Our target is a metal-sulfur cluster assembly factor from a Betaproteobacteria bacterium. The site is a patch of helices and loops where charged side chains lie beside hydrophobic ones, and the binder is a nanobody.

Here is the target: MIEPIPEHERTGPEWEALRSVIDPELGVNIVDLGLVYGLQRDGDVVRLQVTMTTPACPLTGVIEDDIDAALKALEGVSHVDLEWVWEPPWDPSMMSDSARALLGR

And here is the starting nanobody: QVQLVESGGGLVQPGGSLRLSCAASGFTFSKAPMNWYRQVPGQGLEWVTSINIYGKTYYADSVKGRFTVSRDNPKSTVSLQMNSLKPEDTGVYYCMADTFGGETEYHWGQGTQVTVSS

Structure prediction before any mutation:
Amino acid sequence: MIEPIPEHERTGPEWEALRSVIDPELGVNIVDLGLVYGLQRDGDVVRLQVTMTTPACPLTGVIEDDIDAALKALEGVSHVDLEWVWEPPWDPSMMSDSARALLGR
Amino acid sequence: QVQLVESGGGLVQPGGSLRLSCAASGFTFSKAPMNWYRQVPGQGLEWVTSINIYGKTYYADSVKGRFTVSRDNPKSTVSLQMNSLKPEDTGVYYCMADTFGGETEYHWGQGTQVTVSS
Repeated sequence: MIEPIPEHERTGPEWEALRSVIDPELGVNIVDLGLVYGLQRDGDVVRLQVTMTTPACPLTGVIEDDIDAALKALEGVSHVDLEWVWEPPWDPSMMSDSARALLGR
Repeated sequence: QVQLVESGGGLVQPGGSLRLSCAASGFTFSKAPMNWYRQVPGQGLEWVTSINIYGKTYYADSVKGRFTVSRDNPKSTVSLQMNSLKPEDTGVYYCMADTFGGETEYHWGQGTQVTVSS
């Protein structure tokens, strides 16, 4: 069972890069939304498990392109291995405290 | 001491244009995604647009094609060009900086009024 990583553990250059990726429906970055369930760096490869706030979201391609660009801007990253995951289903409790307050959740 | 100061608001007729500016200080501007929100009377805050640290832009559907956000990192400013303005664009426009120093912090300006009316 994959669970979102706690806010205080979402640190480092890969996480910082992902904070630049904005969900265009909500206007909030995907890290603060709790959409990144896992992140692993293996040399020049970054692997991550990502979800969306609703199943079958048409924005997955846009988000995927943005993630790829943001991570490849990091020194030494040449490949991004993104896996879309849907379990557990996303819910508002996965957001950062600031994002929940902003969105009224 | 984070400060964000919006300017450029005013009264304009429908179909007109305005350019908003937001001057930032007190944080590393080039490392913060920047955002515009608006407060419409009687409604909550509405996200309008964002620009990330790499210059990628994002727009709400209601403004896409009419509004253009840009940033000037050397001058620590973000700008919003608003074209083809409609009465429903009336509101107070706020600049917001998305900063992170171990936790997310959102910093807001005081806002600038935009009124679209004949």

Numbering is sequential along each chain, with no antibody scheme. Every structure and outcome here is computed rather than measured. Each variant is built on, and compared with, the best design so far, which we call the reference.

## Y58V

For the Y58V variant, the interface is predicted to bind far worse. In CDR2, the binder's Y58 rests against target I22 and hydrogen bonds to target D66. Valine has neither the reach nor the hydroxyl, which may be why no reliable complex emerges. We keep tyrosine.

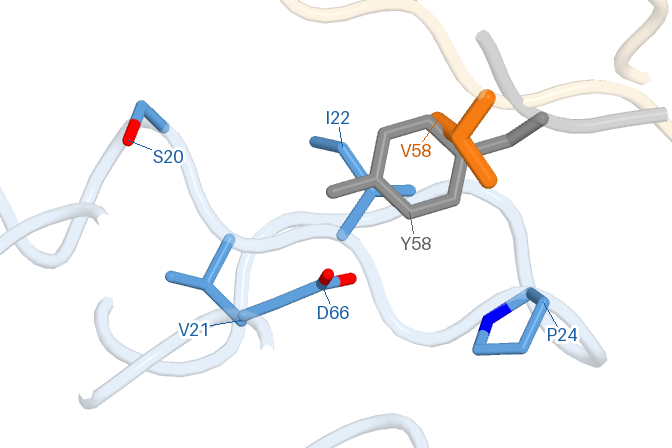
Y58V near target I22 and D66, with the old side chain gray, the new one orange and target residues blue. Here and below, any dashes link polar atoms that lie close in one sampled model; the description keeps to bonds found in a majority of the models.

## P33I, Y54M and F100Y

Taken together, P33I, Y54M and F100Y bring a predicted strengthening of binding. In CDR1, proline only grazes target R19, whereas isoleucine finds a hydrophobic partner in target I22. In CDR2, Y54 lies against target S20, A70 and A73, and methionine retains only A70. In CDR3, either ring at 100 leans on R19. We cannot divide the credit, and all three mutations enter the reference.

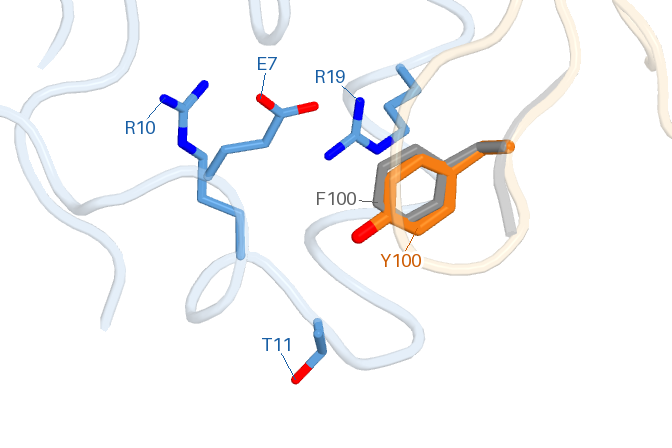
F100Y with target E7, R10, T11 and R19.

## Y106M

With Y106M, affinity will probably fall sharply. The binder's Y106, in CDR3, hydrogen bonds to target D32 and covers target S98, A99 and L102. Methionine is hydrophobic but offers no flat ring or hydroxyl, a plausible reason that the model cannot settle on a complex. Y106 stays.

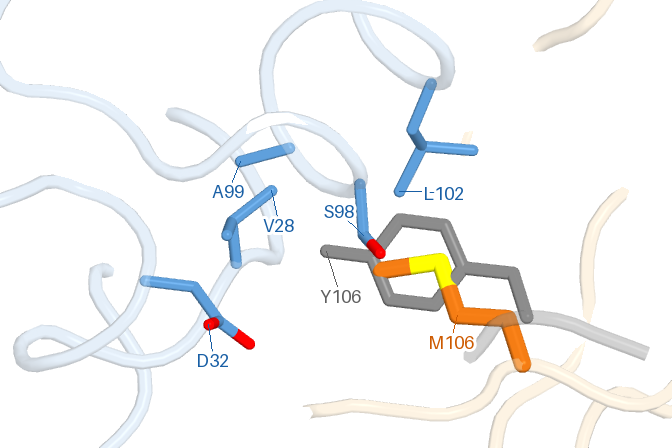
Y106M beside target D32, S98, A99 and L102.

## Y58E

Were the binder to take on Y58E, we would expect a large loss of binding. No dependable placement is found. Glutamate removes the ring that meets target I22 and could set a negative charge beside target D66, so both partners are probably poorly served. The reference stands.

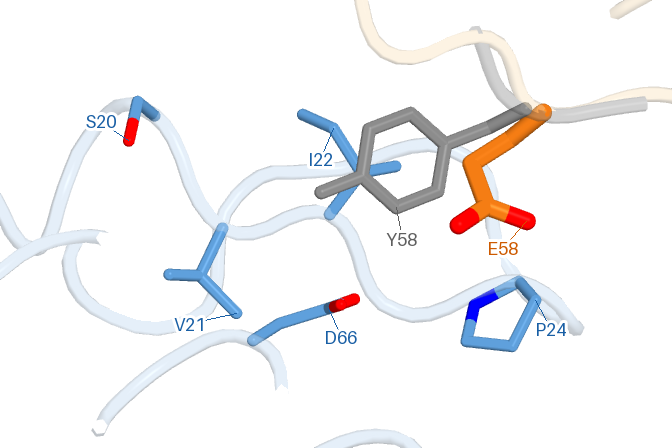
Y58E near target I22, P24 and D66.

## S50Y

In this model, S50Y appears to leave the binder much worse at binding. The binder's S50, in CDR2, only brushes target I22 and G27, which might look like room to grow. Yet tyrosine yields no convincing complex, perhaps because the gap cannot hold a ring. We retain serine.

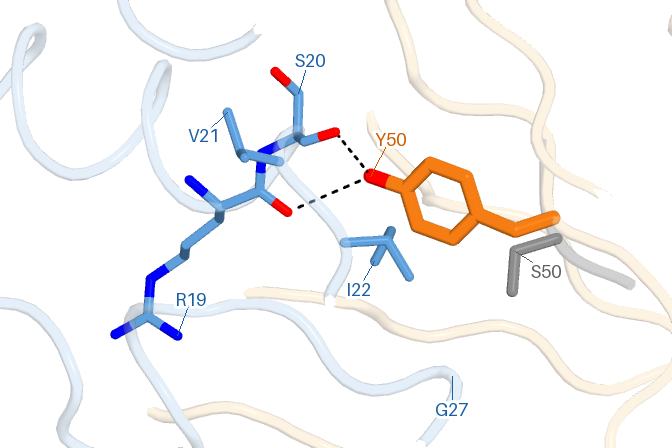
S50Y facing target I22 and G27.

## S50R, T104I and Y106F

Combining S50R, T104I and Y106F severely compromises predicted affinity. Arginine brings bulk and charge to position 50. In CDR3, isoleucine removes the hydroxyl of T104, which hydrogen bonds to target R19 and D32, while phenylalanine removes the one that Y106 offers D32. With three changes and no trustworthy structure, we cannot apportion blame. None is kept.

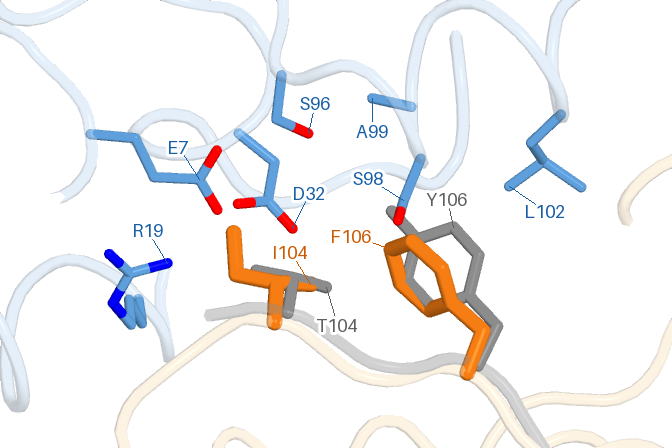
T104I and Y106F, laid onto the earlier design's pose, near target R19, D32 and L102.

## T104I

For T104I alone, the modelled interface binds far worse. Besides its bonds to target R19 and D32, the binder's T104 uses its backbone to hydrogen bond with target E7 and S98. Isoleucine gives no credible complex, and a larger, oily side chain probably suits this polar spot badly. This mutation could by itself account for the previous result, and we drop it.

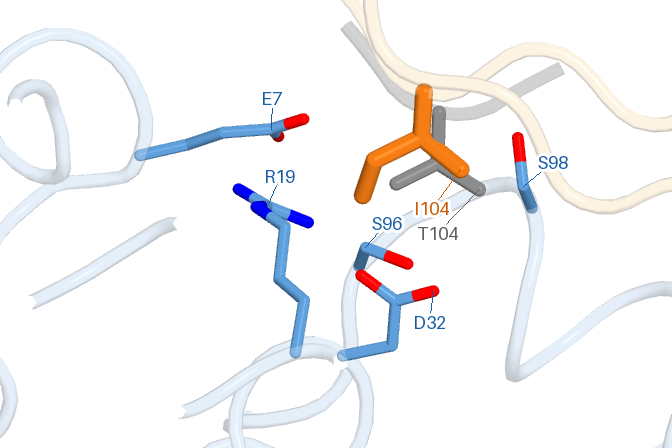
T104I among target E7, R19, D32 and S98.

## S50G

The predicted consequence of S50G is greatly weakened binding. Glycine gives up the light touch on target I22 and G27. Farther away, the binder's T104 loses its backbone bond to target E7, and Y106 loses target A99. Since both growing and shrinking it fare badly, serine may be a close fit that helps position the binder, though its own contacts explain little. It stays.

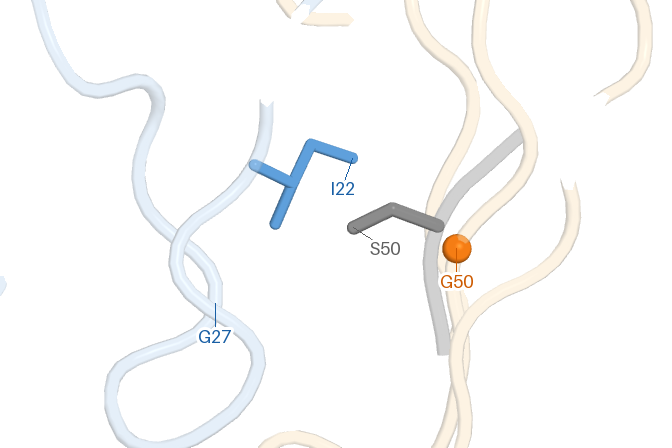
S50G beside target I22 and G27.

## N35Q

In the event of N35Q, affinity will probably decrease. At this CDR1 position, both amides barely reach target G27, so the extra carbon buys nothing. The binder's T104 also loses its backbone bond to target E7, hinting at a small shift in seating. We keep asparagine.

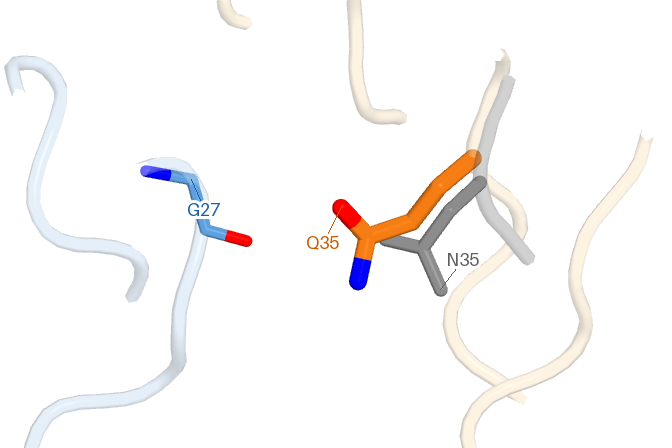
N35Q next to target G27.

## Y106H

Were the binder to adopt Y106H, the expected result would be a loss of binding. Histidine still meets target S98 and L102, but misses A99 and the bond to D32. The binder's D98 loses its bond to target N29, and T104 loses both backbone bonds, although it now rests against S98. The shorter ring seems only a partial substitute, so tyrosine remains.

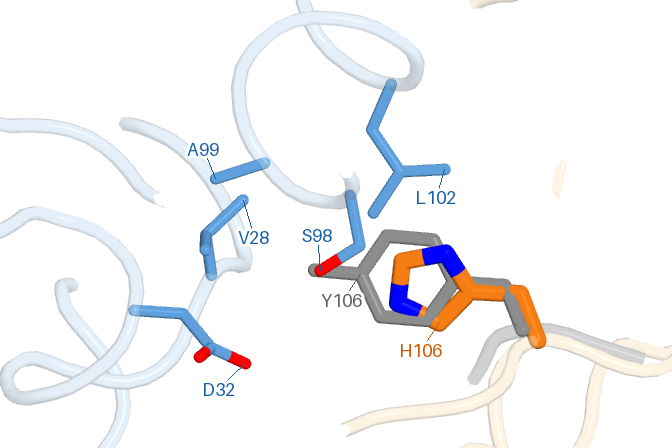
Y106H with target D32, S98, A99 and L102.

## Y58F

In this model, Y58F appears to leave the binder far worse at binding. Phenylalanine preserves the contact with target I22 and gives up the hydrogen bond to target D66. Only a hydroxyl has gone, which suggests that this bond matters greatly; valine and glutamate lack that hydroxyl too. The reference keeps Y58.

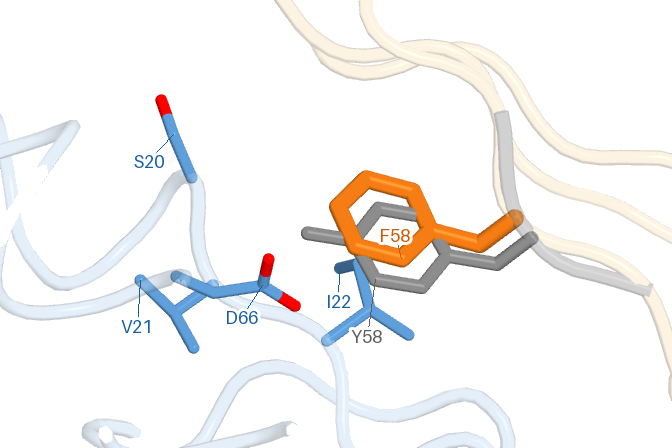
Y58F near target I22 and D66.

## T104S

The T104S mutation boosts predicted affinity. Serine keeps the backbone bonds to target E7 and S98, while its side chain trades target R19 and D32 for hydrogen bonds with E7, S96 and S98. Shedding a methyl may let the hydroxyl settle more freely among these polar groups. This is our new reference.

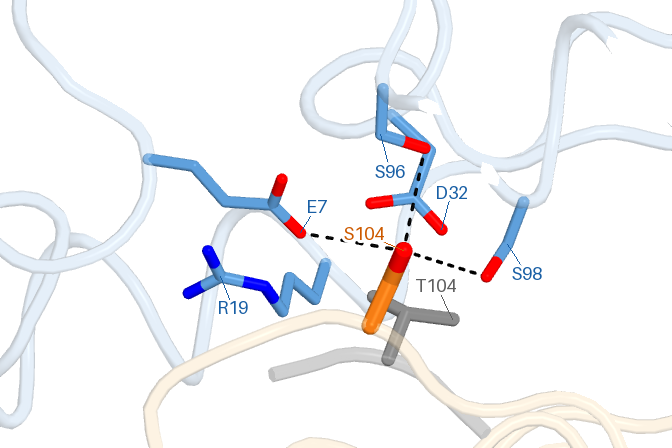
T104S among target E7, R19, D32, S96 and S98.

## E103R

For the E103R variant, the interface is predicted to bind better. Both side chains at this CDR3 position only skim target E7, so direct contacts don't explain the gain. Reversing the charge near an acidic residue may turn repulsion into attraction, though no salt bridge appears. We carry R103 forward.

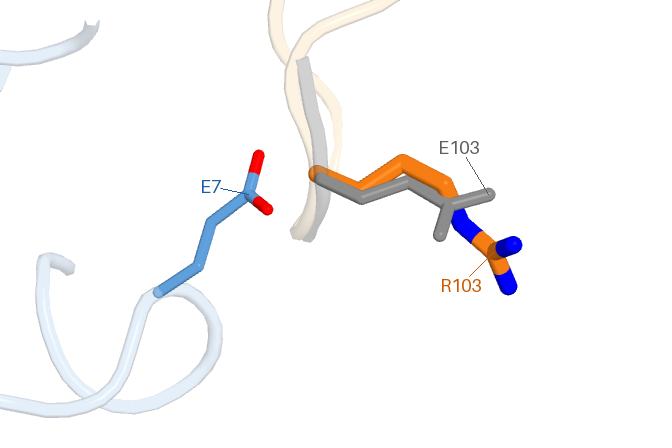
E103R near target E7.

## Y100Q

The computed consequence of Y100Q is much weaker binding. In the current reference, the binder's Y100 hydrogen bonds to the backbone of target E7 and R10 and lies against T11 and R19. Glutamine keeps R19 but bonds to the backbone of target E16 instead. The binder's W47 gains target L26, while S104 loses its backbone bonds and Y106 loses target A99. Tyrosine seems to brace CDR3, and it stays.

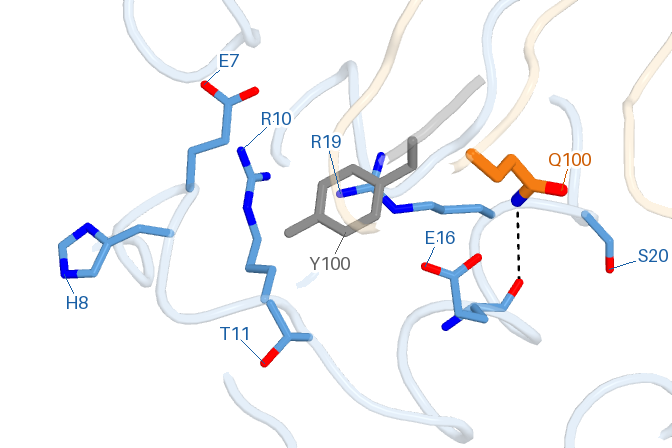
Y100Q with target E7, R10, T11, E16 and R19.

## S104L

With S104L, affinity will probably drop steeply. Leucine presses against target E7, and the backbone bonds to E7 and S98 disappear. The binder's Y100 also loses its backbone partners and target T11. New contacts, including a salt bridge from binder D98 to target R19, apparently cannot compensate. As with isoleucine, hydrophobic bulk seems unwelcome, and we keep serine.

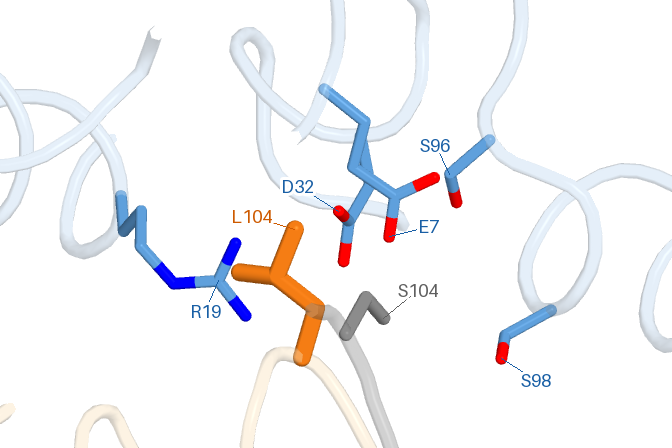
S104L among target E7, D32 and S98.

## Y106R

Were the binder to take on Y106R, we would predict a major loss of binding. Arginine forms a salt bridge with target D32, hydrogen bonds to S98 and still meets L102. But A99 is lost, binder D98 lets go of target N29, and Y100 loses target E7 and T11. Matching the charge apparently cannot replace the fit of tyrosine, which stays.

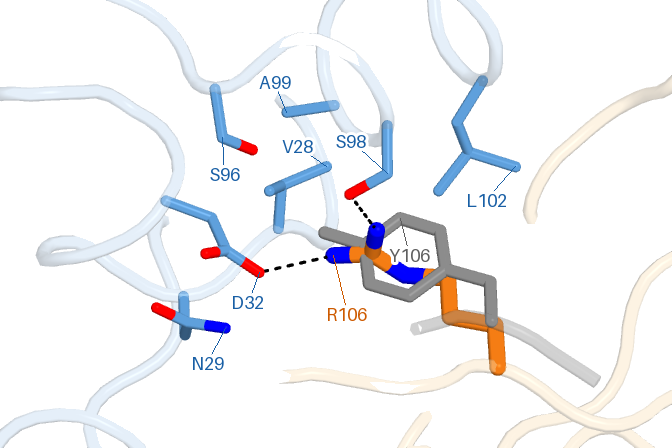
Y106R beside target D32, S98, A99 and L102.

## M54Y

In this model, M54Y appears to leave the binder better at binding. By now methionine only grazes target A73, whereas the restored tyrosine lies against target S20, probably offering that helix a broader surface. The earlier triple variant may therefore have gained despite Y54M. Tyrosine returns to the reference.

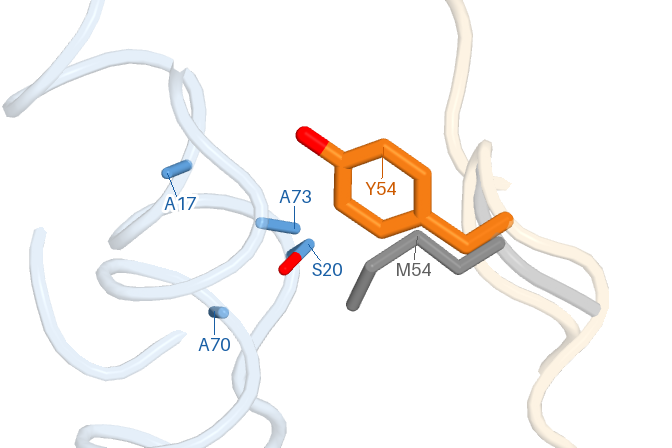
M54Y near target S20, A70 and A73.

## N52Q

The N52Q mutation badly compromises predicted affinity. In CDR2, the binder's N52 nestles against target S20 and hydrogen bonds to its backbone. Glutamine has the same amide one carbon farther out, probably overshooting that partner, and no reliable complex results. We keep N52.

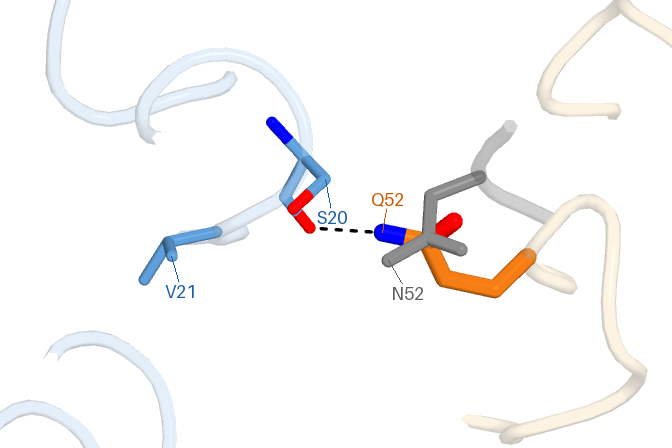
N52Q beside target S20 and V21.

## What this target wants

The best design carries P33I, F100Y, E103R and T104S. Its modelled interface is confident, and it is predicted to bind far better than the start.

Here is its sequence: QVQLVESGGGLVQPGGSLRLSCAASGFTFSKAIMNWYRQVPGQGLEWVTSINIYGKTYYADSVKGRFTVSRDNPKSTVSLQMNSLKPEDTGVYYCMADTYGGRSEYHWGQGTQVTVSS

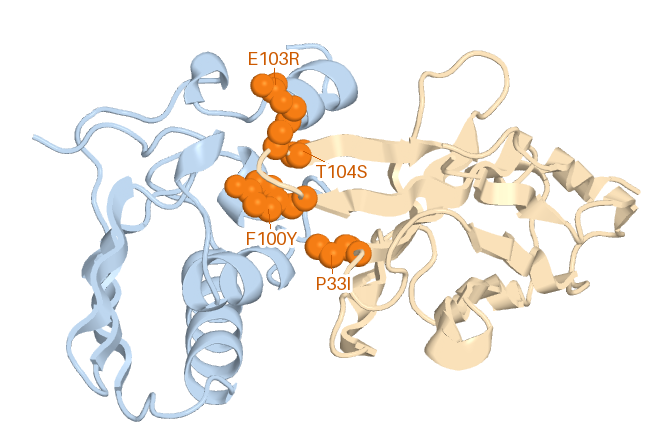
The final complex, with the target pale blue, the binder pale orange and side chains that differ from the start as orange spheres.

The predictions favor tyrosines that combine a packing ring with a hydrogen bond: binder Y58 at target I22 and D66, Y106 at D32 and the helix bearing L102, and Y100 at R19 and the backbone of E7 and R10. Tyrosine also suits position 54, against target S20.

Around these, they favor a small hydroxyl side chain at binder 104, serine at 50, asparagine at 35 and 52, and arginine over glutamate at 103. The binder's I33 meets target I22, though it is never tested alone. Untested support comes from framework W47 on target P24 and G27, framework Y37 and W108 on L102, and salt bridges from binder K31 and K56 to target E16 and D66.

They argue against hydrophobic bulk at 104, resizing 50, lengthening either asparagine, and trading away the tyrosines, even for a salt bridge.